The target is a NifU homolog involved in Fe-S cluster formation, from Alphaproteobacteria: MTELYNTDILRWTTRIPHTERLQVADATVTKTSRICGSRISADARVQNGVITEFGQEVKACALGQATAAIVGQHVIGLSEDELTDIAARFRHMVKTGEADFPAKWADLALLAPVWEHPGRHGSVMLPFEVLEGLFAEIDTHR

The starting antibody Fv, with its heavy chain (HC) and light chain (LC) each numbered sequentially: VH: QVQLQESGPGLVKPSQTLSLTCSFSGFSLSNPQYGVGWIRQPSGKGLEWLAHIDSDNDKRYNPSLKSRLTISKDTSKNQVSLKITSVTAADTAVYFCARYVWLYDTFVDWGQGTLVTVSS VL: DIQMTQSTSSLSASVGDRVTITCRASQDIGYDLSWYQQKPGKAVKLLIYYASILHSGVPSRFSGSGSGTDYTLTISSLQQEDFATYFCLQFNDFPYTFGQGTKLEIK

Modelled complex:
């Protein structure tokens, strides 16, 4: 059996960035995993199709926190096209265990063992669902 | 230095409502990482989880006690309360409150417990 | 509800012994298990979370292992202060459920 909770995952949980909420934002969304009760709220400002400011509040287990930290390292300057590509790769890994990420996103492969733990899928997906929701809200106002 | 302390009536008559208060220090329920739960232990028996409340007011109850339980919080007073209606002798137990930490997915810090006896 | 079974209710051992305490889940709970120590007159202490991770301040003689349905708490060299009741808790699904406990008697 592959140990899901390892030193690298636990180290990431201490590195969640952008934990101060924005007072002024172009979009704000909240996503909840109904099964485990995990919840992320996030704010973004977008200029020229990329995120320029980000704030979040994370209520999640160690796996969800690690995912939020890894994703959070790359949110400034993130475009919707890049998000769509990385989210699709991450969803594939959660479903199959197969990790295939660009070098910038390589740390997401640490979560590959979660594919054997369906009860944790919702928590690890929240950081992506929040970002997808932020862009969807911004697109509605264009 | 996280501390939790339970307070309750000691003795309650059958059919009445049992009210318990957890007073805590060293953390706040304004922090999304934390919740507070209630666990009880009848004399010489195992532990039973009763209820849990999170910083965002999300509440969970043990289905076996369903409509008899009400959990609430007062974040500014660092207090969480539990009410159990229509008590019987089966509700005689030591009652604990404990801090739930989302990072650990478990109860990390426990109070010392308070005995409640249901007796006519 | 997920049932947690600690098949041994009481066990005796001497200082210096290696002791194992087991917990079995009625269904796959992955790593969603914690171990606790209960002593008379004292607050319950968390020992192990996520089945195998030692909580801060817990002596290194304590270790946890297992996944799926079978879990073990090990004390590698029993000390006088380890006299206590030990129980597991699952947090895979609501309601959270505890094992019945294993009382460790030193002698």
């Amino acid at each position: 059996m592959t140990e899901l909770y390892n030193t690298d995952i636990l180290r990431w949980t201490t590195r969640i960035p952008h934990t101060e909420r924005l007072q002024v934002a172009d979009a704000t969304v909240t996503k909840t995993s109904r099964i485990c009760g995990s919840r992320i709220s996030a704010d973004a400002r977008v200029q020229n199709g990329v995120i320029t400011e980000f704030g979040q509040e994370v209520k999640a287990c160690a796996l969800g926190q690690a995912t939020a930290a890894i994703v959070g390292q790359h949110v400034i300057g993130l475009s919707e096209d890049e998000l769509t590509d990385i989210a699709a790769r991450f969803r594939h890994m959660v479903k199959t265990g197969e990790a295939d990420f660009p070098a910038k996103w390589a740390d997401l492969a640490l979560l590959a063992p979660v594919w054997e733990h369906p009860g944790r899928h919702g928590s690890v997906m929240l950081p992506f669902e929040v970002l997808e929701g932020l862009f969807a809200e911004i697109d509605t106002h264009r | 230095q996280v501390q939790l302390q339970e307070s309750g009536p000691g003795l309650v008559k059958p059919s009445q409502t049992l009210s318990l208060t957890c007073s805590f220090s060293g953390f706040s329920l304004s922090n999304p990482q934390y919740g507070v739960g209630w666990i009880r232990q009848p004399s010489g028996k195992g532990l039973e989880w009763l209820a849990h409340i999170d910083s965002d007011n999300d509440k969970r109850y043990n289905p076996s006690l369903k409509s008899r339980l009400t959990i609430s919080k007062d974040t500014s007073k660092n207090q969480v309360s539990l009410k159990i209606t229509s008590v019987t002798a089966a509700d005689t137990a030591v009652y604990f409150c404990a801090r739930y930490v989302w990072l650990y997915d478990t109860f990390v810090d426990w109070g010392q417990g308070t005995l409640v006896t249901v007796s006519s | 509800d997920i049932q947690m079974t600690q098949s041994t209710s009481s066990l005796s051992a001497s200082v210096g012994d290696r002791v194992t305490i087991t917990c079995r889940a009625s269904q796959d709970i992955g790593y969603d298990l914690s171990w606790y120590q209960q002593k008379p007159g004292k607050a319950v202490k968390l020992l192990i979370y996520y089945a195998s991770i030692l909580h801060s301040g817990v002596p290194s003689r304590f270790s946890g292992s297992g996944s799926g349905t079978d879990y073990t708490l090990t004390i590698s060299s029993l000390q006088q202060e380890d006299f206590a009741t030990y129980f597991c808790l699952q947090f895979n699904d609501f309601p959270y459920t505890f094992g019945q406990g294993t009382k460790l008697e030193i002698k």

All structures here are computed, and every binding outcome is a prediction drawn from a modeled interface rather than a measurement.

The first trial is HC Pro32Val, in CDR-H1, where the proline rests against target Glu57. With this swap, predicted binding improves, and the design becomes the baseline. Valine keeps the Glu57 contact and also reaches Lys59 on the same target strand. Its branched side chain probably fits well against the nonpolar stems of these charged residues.

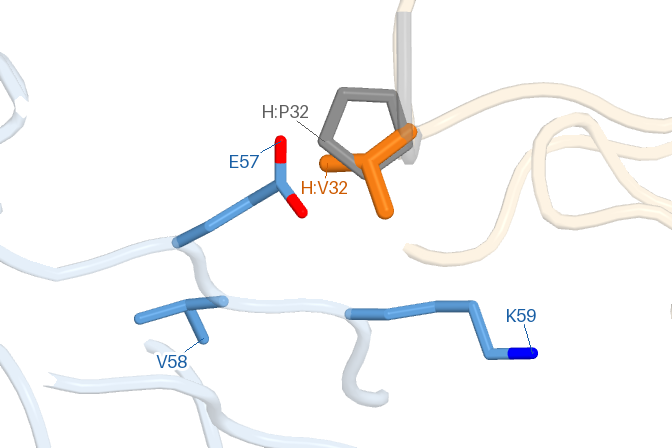
HC Pro32Val beside target Glu57, Val58 and Lys59, with the old side chain in gray, the new one in orange and target residues in blue. In every panel, a dashed line is a polar contact in that particular model; the text counts only contacts that most of the models share.

Next comes LC Phe94Tyr, in CDR-L3, where the phenylalanine only grazes target Ile35. If the binder takes on this swap, its engagement with the target will likely be preserved, so the baseline stands. Tyrosine brushes Ile35 and Cys36, while elsewhere HC Asp58 loses its salt bridge to target Lys59. The added hydroxyl seems to find little to do at this edge of the interface.

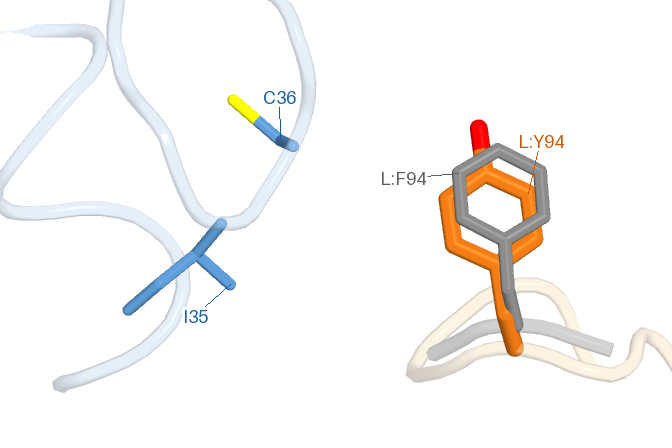
LC Phe94Tyr with target Ile35 and Cys36.

HC Val32Asp replaces the valine lying against target Glu57 and Lys59. The resulting design is predicted to be a far looser binder than the baseline and is discarded. Aspartate gives up the valine's packing and puts a negative charge near Glu57, and HC Asp56 stops nestling against Lys59. Repulsion and lost packing are the likely causes: a nearby lysine does not guarantee that an acid is welcome.

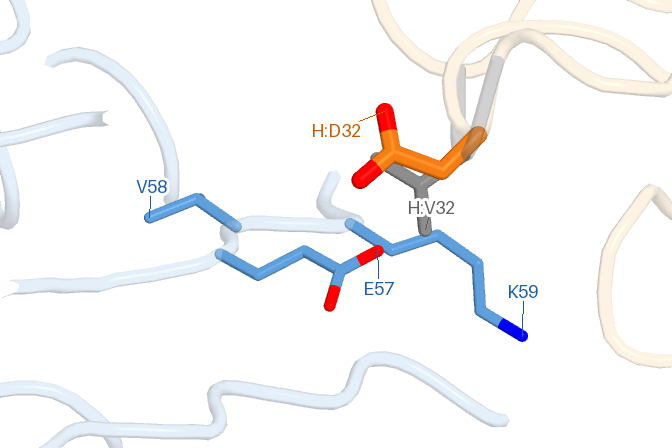
HC Val32Asp with target Glu57, Val58 and Lys59.

In CDR-H2, HC Arg60Lys alters a residue that skims the target from Arg34 through Gly37. With this swap, modeled binding holds steady, and the baseline keeps arginine. Lysine retains the positive charge but has no lasting contact with the target, which suggests that the arginine's glancing contacts contribute little.

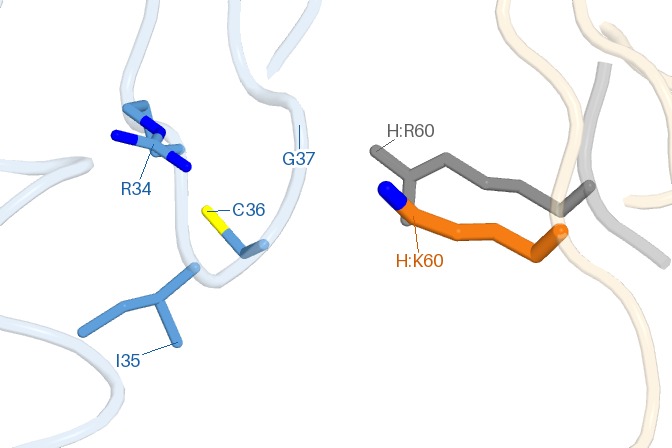
HC Arg60Lys with target Arg34, Ile35, Cys36 and Gly37.

LC Phe91Leu, in CDR-L3, removes a ring that lightly touches target Arg120. If the binder adopts it, engagement will likely be unchanged, and the swap is not carried forward. The smaller leucine makes no consistent contact with the target, so the ring's touch on Arg120 appears dispensable.

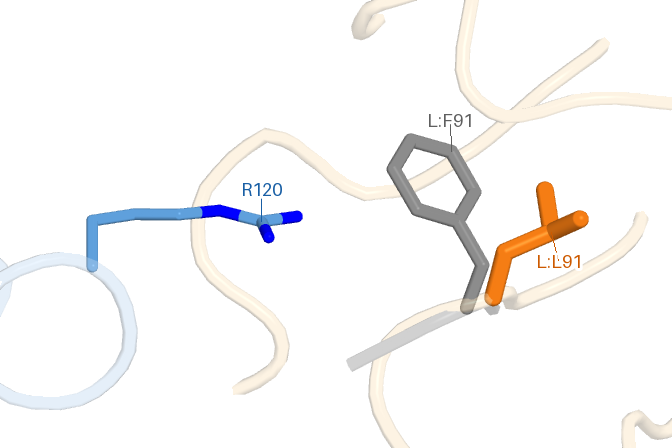
LC Phe91Leu with target Arg120.

LC Phe91Trp puts a larger ring in place of that same phenylalanine at the fringe of Arg120. The result is predicted to be a looser binder than the baseline, and phenylalanine stays. Tryptophan does settle against Arg120, so the contacts alone do not explain the loss. Its bulk may crowd a spot where LC Asp32 and HC Asp105 already pair with that arginine.

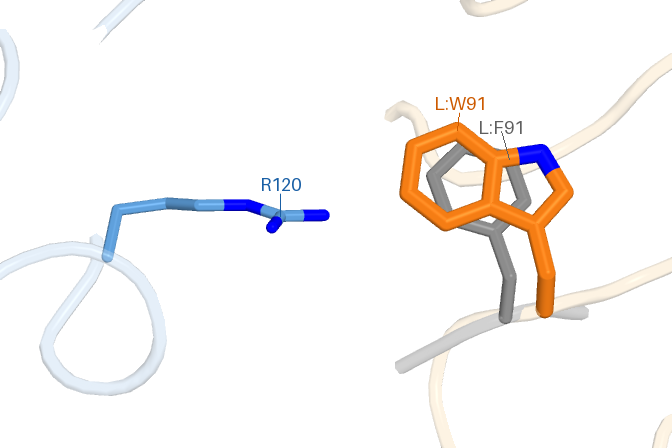
LC Phe91Trp with target Arg120.

HC Ser30Thr changes a CDR-H1 residue that has no regular partner on the target. With this swap, computed binding stays level, as does the baseline. Threonine also remains out of reach, and its extra methyl group presumably has nothing to act on.

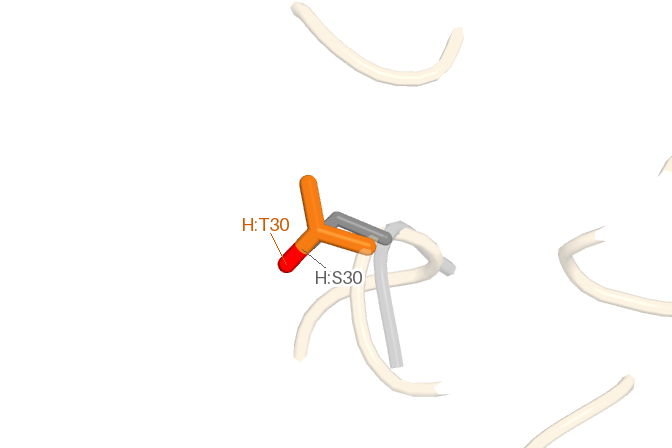
HC Ser30Thr, with no target residue close enough to be drawn.

In CDR-L2, the trial is LC Ser52Ala, where the serine just reaches Glu3 in the target's N-terminal loop. If the binder takes on this swap, its engagement will likely be enhanced, and the design becomes the new baseline. Alanine lightly touches Met1 and Thr2 instead. Such faint contacts do not account for the gain, though dropping the hydroxyl may let the target's N-terminus lie more comfortably along CDR-L2.

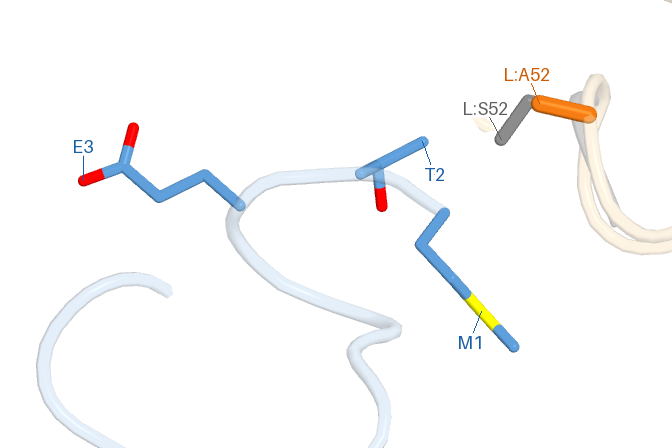
LC Ser52Ala with target Met1, Thr2 and Glu3.

LC Phe91Leu is now evaluated on the baseline carrying HC Val32 and LC Ala52, where the phenylalanine still grazes target Arg120. The resulting binder is predicted to be about as tight as the baseline, which is retained. Leucine keeps a faint touch on Arg120 this time, and HC Asp58 loses its salt bridge to target Lys59. That bridge has now lapsed twice without evident cost, so it is probably a minor one.

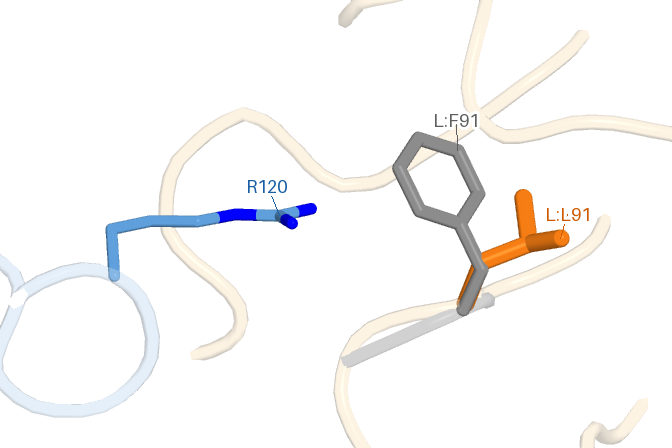
LC Phe91Leu with target Arg120.

LC Tyr50Arg replaces a CDR-L2 tyrosine that lies against target Tyr5 and Ala62 and hydrogen-bonds to the Ala62 backbone. With this swap, predicted binding weakens sharply, and tyrosine is kept. Arginine contacts Tyr5 and hydrogen-bonds to it, but abandons Ala62 and brings a positive charge close to target Arg120. The new bond probably cannot repay both the lost anchor and the repulsion.

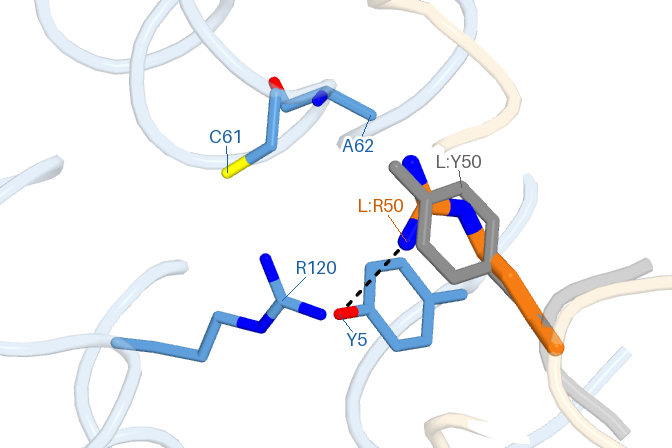
LC Tyr50Arg with target Tyr5, Cys61, Ala62 and Arg120.

LC Asp32Tyr, in CDR-L1, changes an aspartate that forms a salt bridge with target Arg120. If the binder takes it on, engagement will likely be severely impaired, so the baseline keeps aspartate. Tyrosine presses against Tyr5 and Arg120 and even hydrogen-bonds to the arginine. Charge pairing evidently matters more here than added surface, and, as with tryptophan at LC 91, a bulky ring may crowd Arg120.

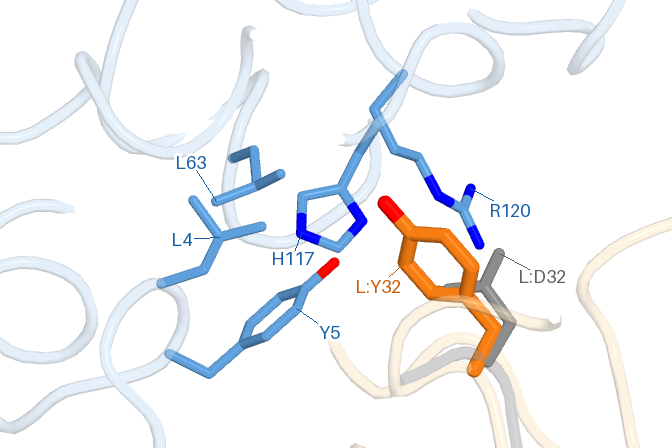
LC Asp32Tyr with target Leu4, Tyr5, Leu63, His117 and Arg120.

Next door is LC Tyr31His, where the tyrosine spans target Thr2, Leu4, Tyr5 and His117. This design is predicted to bind more loosely than the baseline and is set aside. Histidine holds Leu4 and Tyr5 but loses Thr2 and His117, while LC Ile53 gains contact with Tyr5. The smaller, more polar ring seems unable to bridge the target's N-terminal loop and the loop bearing His117.

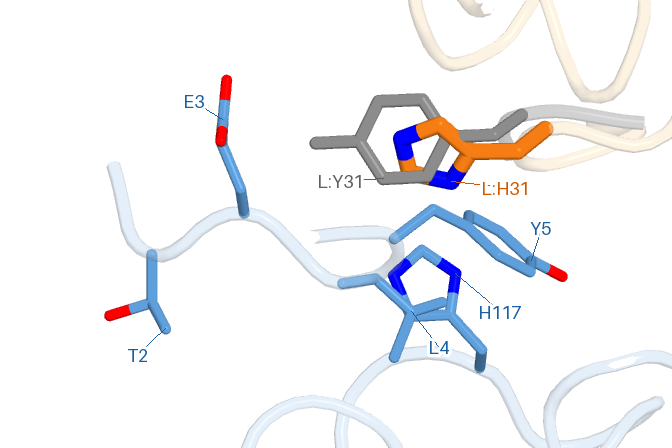
LC Tyr31His with target Thr2, Glu3, Leu4, Tyr5 and His117.

In CDR-H3, HC Asp105Ser changes the other aspartate that forms a salt bridge with target Arg120. With this swap, predicted binding improves, and the design becomes the baseline. Serine only brushes Cys61 and Arg120, so the contacts do not explain the gain. One possibility is that LC Asp32 already satisfies the arginine, and a second acid costs more to strip of water than its bridge returns.

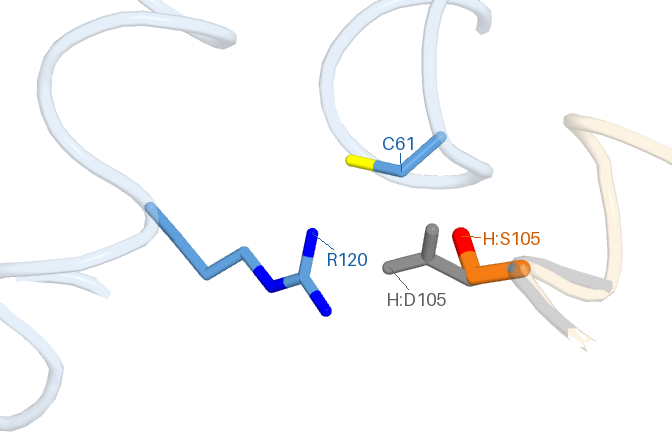
HC Asp105Ser with target Cys61 and Arg120.

HC Arg60Lys is tried on this baseline, in which the arginine sits near the positive charge of target Lys59. If the binder takes on the swap, its engagement will likely be preserved, and arginine stays. Lysine again makes no persistent contact with the target. Withdrawing from Lys59 brings no clear benefit, so any repulsion there is probably mild.

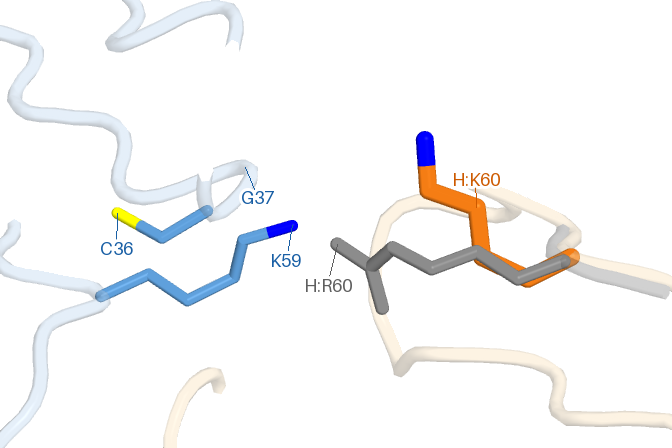
HC Arg60Lys with target Cys36, Gly37 and Lys59.

The best design overall is HC Pro32Val + HC Asp105Ser + LC Ser52Ala, which has a confidently modeled interface and is predicted to bind far better than the start: VH: QVQLQESGPGLVKPSQTLSLTCSFSGFSLSNVQYGVGWIRQPSGKGLEWLAHIDSDNDKRYNPSLKSRLTISKDTSKNQVSLKITSVTAADTAVYFCARYVWLYSTFVDWGQGTLVTVSS VL: DIQMTQSTSSLSASVGDRVTITCRASQDIGYDLSWYQQKPGKAVKLLIYYAAILHSGVPSRFSGSGSGTDYTLTISSLQQEDFATYFCLQFNDFPYTFGQGTKLEIK

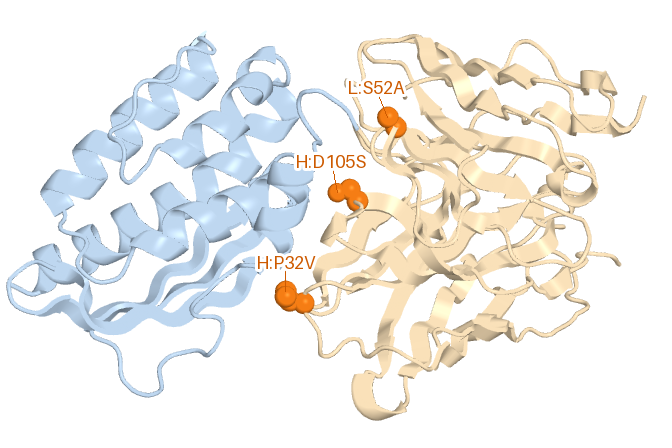
The whole final complex, with the target in pale blue, the binder in pale orange and the side chains that differ from the start as orange spheres.

What does this target want from a binder? Along the strand from Glu57 to Lys59, the predictions favor a compact nonpolar side chain at HC 32, with valine ahead of proline and far ahead of aspartate. HC Asp54, Asp56 and Asp58 pair with target Lys59, and Asp56 also pairs with Arg39. HC Gln33 hydrogen-bonds to target Gln65 and the Val58 backbone, HC Trp102 covers Gly37, Ser38, Lys59 and Ala60, and HC Leu103 meets Thr13 and Ala62. These supporting residues were never swapped, so their importance is inferred from structure alone.

Around the target's N-terminal loop, the predictions favor tyrosines at LC 31 and LC 50, the former reaching across to His117 and the latter anchored on Ala62. They prefer alanine to serine at LC 52, beside LC Ile53, which lies against target Met1 and Leu10. At target Arg120 they favor an acid at LC 32 and a small neutral serine at HC 105. The conservative swaps tried at HC 30, HC 60 and LC 94 make little predicted difference, as does leucine at LC 91.

The predictions argue against an acid facing target Glu57, a positive charge at LC 50 near Arg120, a smaller ring at LC 31, and added aromatic bulk against Arg120 from LC 32 or LC 91, even when it creates new contacts.